# Mutating a minibinder against a 2Fe-2S ferredoxin-type protein

The target is a 2Fe-2S ferredoxin-type domain-containing protein from an Acidobacteriota bacterium. The site combines a cysteine-bearing, largely nonpolar loop with a helical stretch that presents isoleucines and arginines.

Target sequence: MHRDVNAVSNLVTFTPLGRTASAHPNETLLDVARRANAPLGASCGGVGICARCRVRVVSGSENLSPPTSIESRIGAARGFAADERMACQAVVRGDCAITTTYW

The starting binder has 92 residues and faces the site with its first two helices and the loop between them: SGSSSDRAERAMLRKILKAALTAIEDGEDLDEVAENALQVVLAEGMKNPVKNLDKAVAAVRRSGAFQRMSPEDQRRFENFARKLRRLLEAAS

Modelled complex:
Amino acid sequence: MHRDVNAVSNLVTFTPLGRTASAHPNETLLDVARRANAPLGASCGGVGICARCRVRVVSGSENLSPPTSIESRIGAARGFAADERMACQAVVRGDCAITTTYW
Amino acid sequence: SGSSSDRAERAMLRKILKAALTAIEDGEDLDEVAENALQVVLAEGMKNPVKNLDKAVAAVRRSGAFQRMSPEDQRRFENFARKLRRLLEAAS
């Protein structure tokens, strides 16, 4: 088998910070952000209550798991735009690029 | 105490409250955090959310994490818990 695991990368880019990291299986955007030292609010530990884990998906939204039911409820209540996700609820399935309003 | 649903509800509420302690330390907007916590609780479909919240809050007050907080951050937690309680009451 010629392909190796280095050619298959779920690379998350945190713009405009210029930081990147590859997602491990079943990791969320929040998990990857912590490893890349991207300053997201990590307060909730994945519970879904943190105010600062709201992110904008610049590219690769199709490479994220669908919104969870809790994410949809919070998004509706808080007025999320169509390109916004809760980082703690979005499992990375392929390459994507993320930003926030405070970077 | 009592039922298995009460035990599961208190465990989930303790997770939410511990996340709120960290949100306080990180300077997050606690009104927004409380609104989000309301949505998490509602999604869980709890039978006795207010009763189990009161018990979970008491447990967090006894925790080392809470006791190590500054008095100001402890007051912020109490305000957060009171707001979440009122939101749950209003939603029932």

All structures and binding changes described here are computed predictions, not experimental observations.

## Tyrosine in place of Glu32

Binder Glu32, in helix 2, lies against target Ala51 and forms a salt bridge with target Arg78. Tyrosine here is predicted to favor binding, and this variant becomes the current lead. Tyr32 rests against Arg78 and makes a backbone hydrogen bond to it, while binder Glu28 gains a salt bridge to target Arg52. A broad ring alongside the arginine may more than repay the lost charge pair.

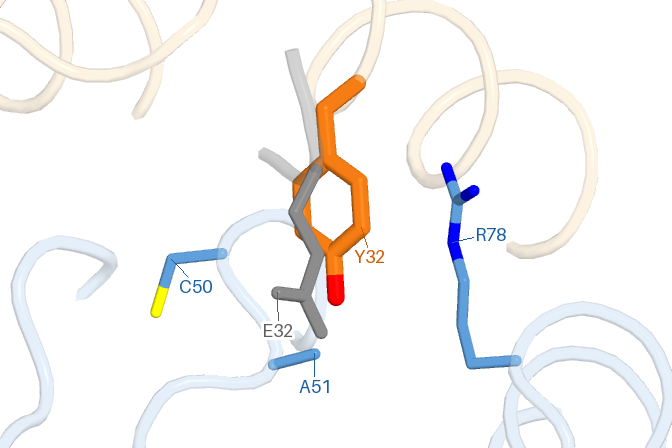
Tyrosine (new side chain, orange) in place of Glu32 (old side chain, gray), with target Cys50, Ala51 and Arg78 in blue. The close-ups each come from a single predicted structure, whose polar contacts are dashed; some don't hold up in repeat predictions, and the text doesn't count them.

## Glycine in place of Asp26, tyrosine in place of Glu44

Binder Asp26, in helix 1, hydrogen-bonds to target Ser43, and binder Glu44, in helix 2, grazes target Ile70. The double variant is expected to bind about as well as the current lead and is not kept. Neither new residue holds a contact, suggesting that the old ones were dispensable.

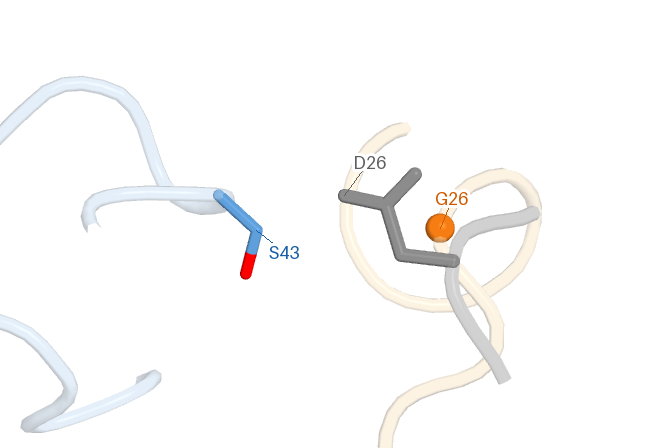
Glycine in place of Asp26, with target Ser43.

## Aspartate in place of Leu42

Binder Leu42, in helix 2, leans on target Arg73. With aspartate there, the modelled complex is less stable, so leucine stays. Despite its complementary charge, Asp42 hardly reaches the arginine, and it probably sacrifices useful nonpolar contact.

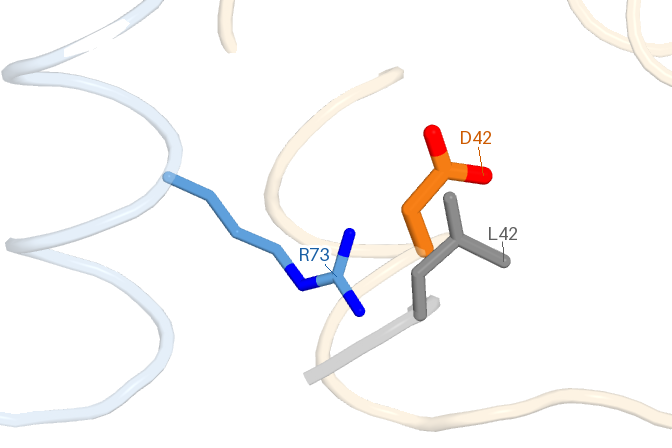
Aspartate in place of Leu42, with target Arg73.

## Methionine in place of Ala23

Binder Ala23, in helix 1, has no lasting contact with the target. Methionine is computed to be favorable for binding and joins the current lead. It reaches target Ile49 and Cys50, plausibly filling space that alanine left empty. Binder Tyr32 also gains contact with target Cys50 and Arg52, including a hydrogen bond to the Cys50 backbone, although hydrogen bonds to target Ser43 are lost.

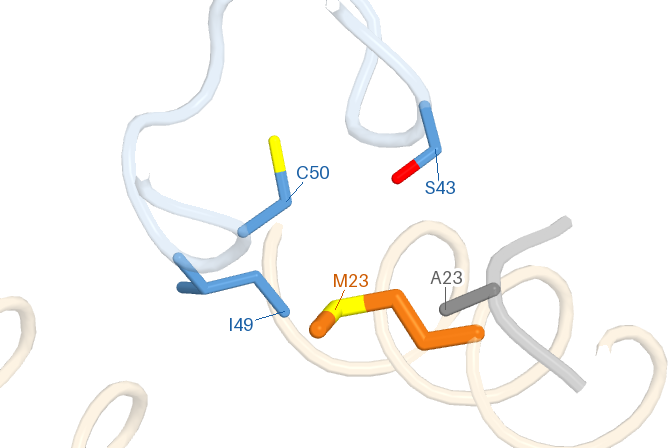
Methionine in place of Ala23, with target Ser43, Ile49 and Cys50.

## Lysine in place of Leu42

Binder Leu42, still against target Arg73, now becomes lysine. This variant is predicted to bind far less avidly than the current lead and is dropped. Lys42 keeps the contact but brings a positive charge close to the arginine, so repulsion is a likely cause. Binder Glu35 and Asn36 also lose their polar links to target Arg78.

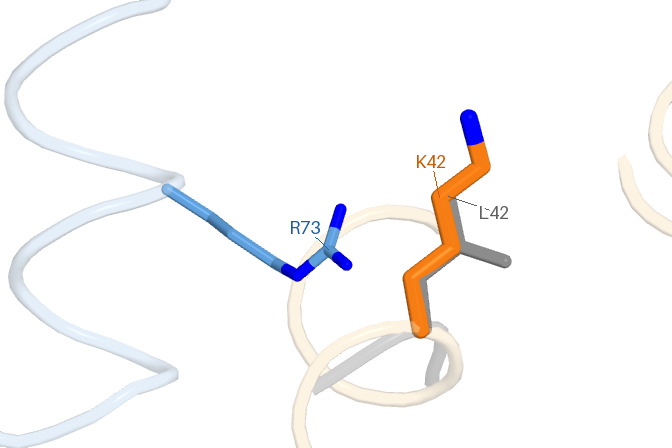
Lysine in place of Leu42, with target Arg73.

## Leucine in place of Lys15

Binder Lys15, in helix 1, only brushes target Val47. Following mutation to leucine, the modelled complex is about equally stable, and the current lead stands. Leucine makes the same marginal contact, apparently too distant for its hydrophobicity to matter.

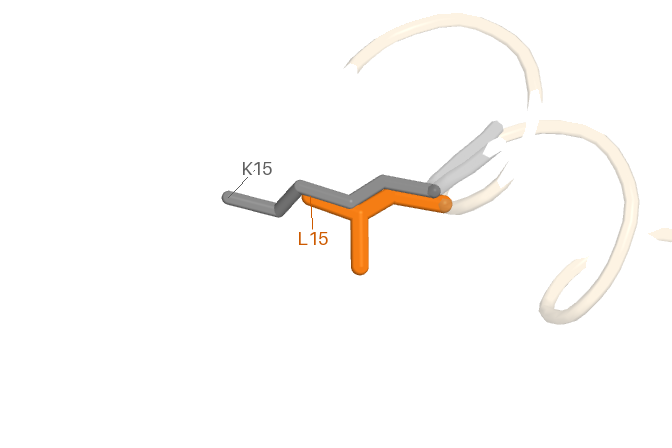
Leucine in place of Lys15, with no target residue near enough to draw.

## Aspartate in place of Glu35, alanine in place of Leu42

In binder helix 2, Glu35 forms a salt bridge with target Arg78, and Leu42 meets target Arg73. Shortening both is predicted to be strongly unfavorable, and neither mutation is kept. Asp35 has no persistent contact, while Ala42 still touches Arg73. The lost bridge, the smaller nonpolar surface or both could be responsible.

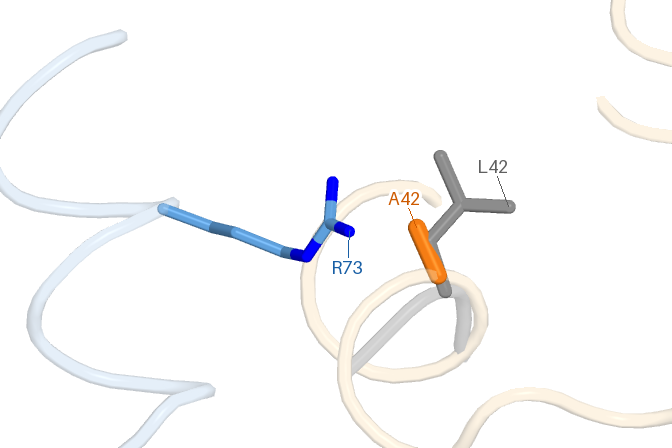
Alanine in place of Leu42, with target Arg73.

## Glutamate in place of both Tyr32 and Lys47

Binder Tyr32 touches target Cys50, Arg52 and Arg78, whereas binder Lys47, in a loop, has no regular partner on the target. The variant is expected to bind much less avidly than the current lead and is set aside. Glu32 recovers its bridge to Arg78 but gives up the other contacts, and binder Glu35 loses its own bridge to that arginine. Binder Glu47 remains unengaged, so losing the tyrosine is the likelier cause, though the pair does not isolate it.

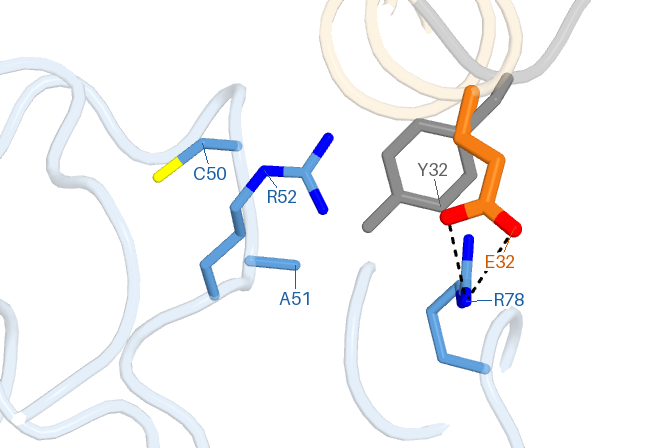
Glutamate in place of Tyr32, with target Cys50, Ala51, Arg52 and Arg78.

## Histidine in place of Val40, leucine in place of Glu44

In binder helix 2, Val40 sits against target Ile49 and Ile70, and Glu44 skims Ile70. Following both mutations, the complex is computed to be more stable, and both enter the current lead. His40 keeps valine's contacts, extends to target Val47 and Gly48, and hydrogen-bonds to the Gly48 backbone. Binder Met23 spreads onto target Ser43 and Cys44, though binder Glu35 loses its salt bridge. Leu44 remains peripheral, so histidine looks the more likely contributor, but neither is tested alone here.

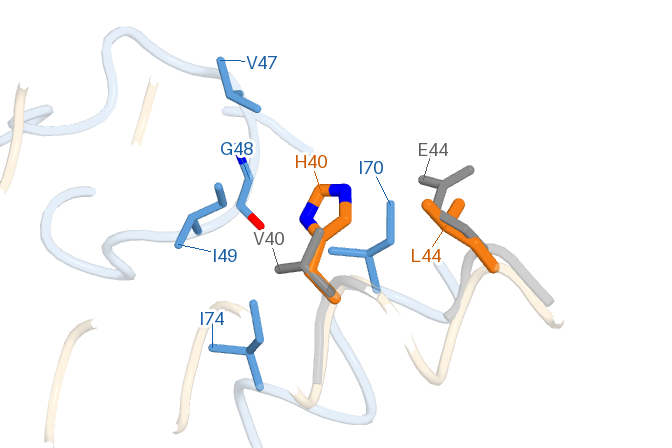
Histidine in place of Val40 and leucine in place of Glu44, with target Val47, Gly48, Ile49, Ile70 and Ile74.

## Lysine in place of Leu42, with His40 present

In this newer background, binder Leu42 still rests on target Arg73. Lysine is predicted to be highly unfavorable, and leucine is retained. The variant cannot be placed reliably on the target, so there are no contacts to interpret, although the result fits the repulsion suspected earlier.

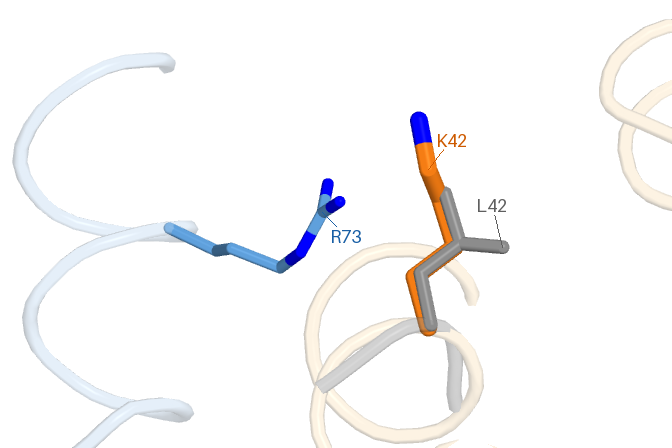
Lysine in place of Leu42, laid onto the earlier design's pose, with target Arg73.

## Glutamate in place of Gln39

Binder Gln39, in helix 2, hydrogen-bonds to target Arg73 and lies along it and target Ile74. The glutamate variant is predicted to bind more avidly than the current lead and replaces it. Glu39 keeps both neighbors and forms a salt bridge with Arg73, so the gain probably comes from adding charge with little change in shape. The bridge from binder Glu35 to target Arg78 also returns.

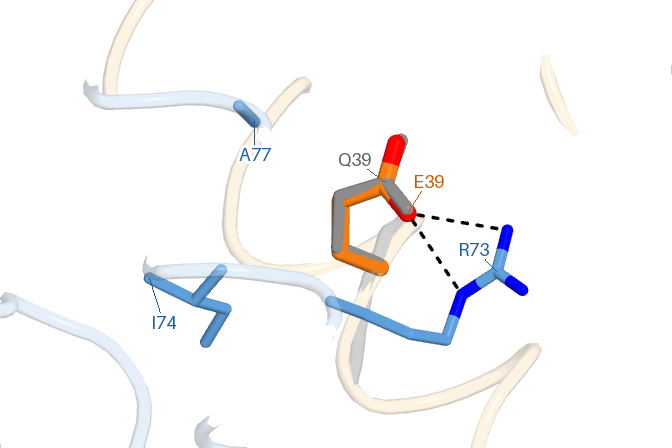
Glutamate in place of Gln39, with target Arg73, Ile74 and Ala77.

## Histidine in place of Glu28

Glu28, in the binder's connecting loop, now hydrogen-bonds to target Ser43 and pairs with target Arg52. With histidine there, the modelled complex is much less stable, so glutamate stays. His28 preserves the hydrogen bond but not the salt bridge, and binder Tyr32 also loses Arg52. The negative charge seems to be what matters.

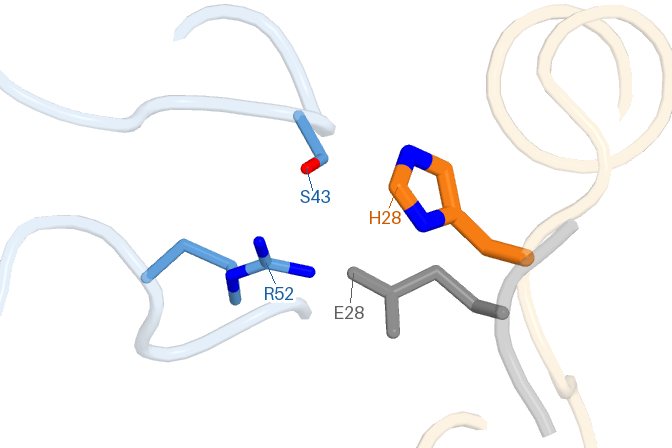
Histidine in place of Glu28, with target Ser43 and Arg52.

## Aspartate in place of Ala43

Binder Ala43, in helix 2, nestles against target Ser69, Ile70 and Arg73. Aspartate is computed to be very unfavorable for binding and is not adopted. It adds a hydrogen bond to Ser69 but no salt bridge to Arg73, while binder His40 and Leu42 lose packing. Crowding a carboxylate into this spot probably costs more than the new bond returns.

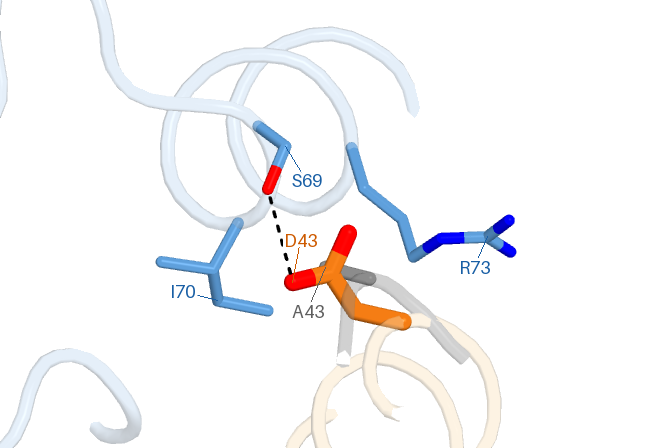
Aspartate in place of binder Ala43, with target Ser69, Ile70 and Arg73.

## Aspartate in place of Glu39

Binder Glu39 pairs with target Arg73 and touches target Ile74. The aspartate variant is expected to bind far less avidly than the current lead and is discarded. Asp39 still meets Arg73 but loses both the salt bridge and Ile74. The charge is unchanged, so the missing methylene apparently leaves it too short.

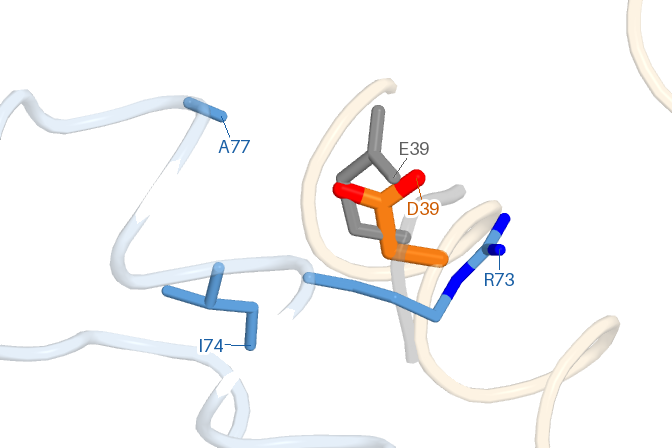
Aspartate in place of Glu39, with target Arg73, Ile74 and Ala77.

## Asparagine in place of Thr22

Binder Thr22, in helix 1, makes only glancing contact with target Ser43. Following mutation to asparagine, predicted stability is about the same, and threonine is kept. Asn22 is just as peripheral, which may explain the indifference.

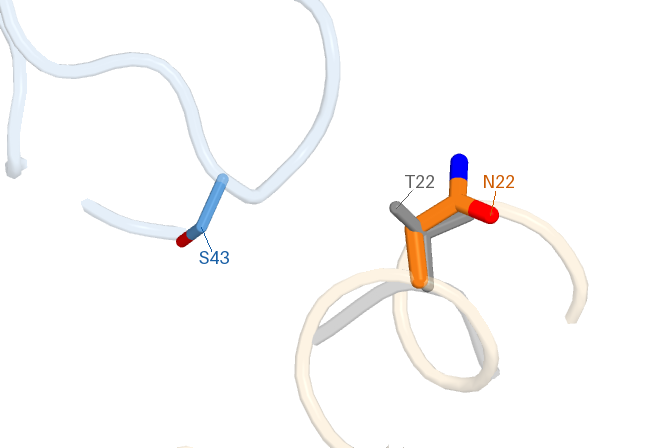
Asparagine in place of Thr22, with target Ser43.

## Leucine in place of His40

Binder His40 spans target Val47, Gly48, Ile49 and Ile70 and hydrogen-bonds to the Gly48 backbone. Leucine is predicted to be strongly unfavorable, so histidine remains. Like the original valine, Leu40 reaches only the isoleucines, and binder Met23 withdraws from target Ser43 and Cys44. This single mutation suggests that histidine's shape and hydrogen bond supply something a purely nonpolar side chain does not.

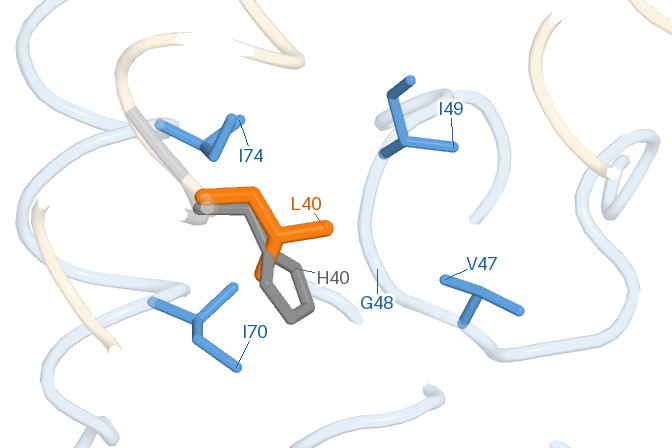
Leucine in place of His40, with target Val47, Gly48, Ile49, Ile70 and Ile74.

## The final design and what the target wants

The best design carries Met23, Tyr32, Glu39, His40 and Leu44. It is predicted to bind far better than the starting binder, and its interface is modelled with confidence.

Final sequence: SGSSSDRAERAMLRKILKAALTMIEDGEDLDYVAENALEHVLALGMKNPVKNLDKAVAAVRRSGAFQRMSPEDQRRFENFARKLRRLLEAAS

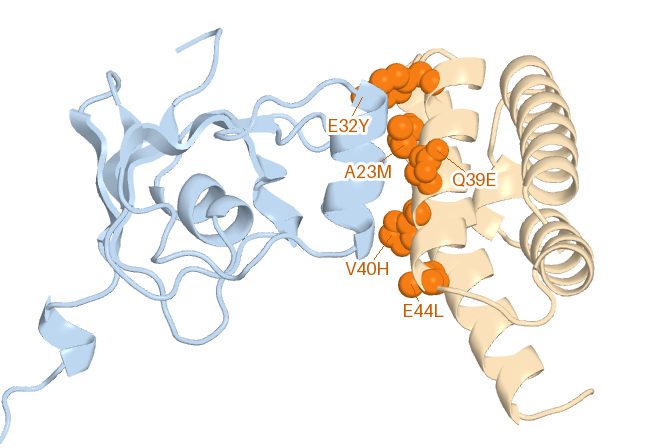
The final complex, with the target pale blue, the binder pale orange and side chains that differ from the start as orange spheres.

Along the target's loop, the predictions favor nonpolar cover combined with hydrogen bonds to the backbone. Binder Ile16, Ala19 and the long Met23 provide the cover, while binder His40, Asn36 and Tyr32 bond to the backbone of target Gly48, Ile49 and Cys50, respectively. Rings that can hydrogen-bond suit binder positions 32 and 40.

Around the target's arginines, the predictions favor acids with enough reach: binder Glu28 for target Arg52, Glu39 for Arg73 and, less certainly, Glu35 for Arg78. Beside target Arg73, they also favor a nonpolar leucine at binder position 42 and a small alanine at 43. The substitutions tried at binder positions 15, 22 and 26 matter little, and 44 stays at the margin. The changes to avoid in the binder, by these predictions, are charge at 42 (especially positive), aspartate at 39 or 43, removing the acid at 28, and an aliphatic side chain at 40.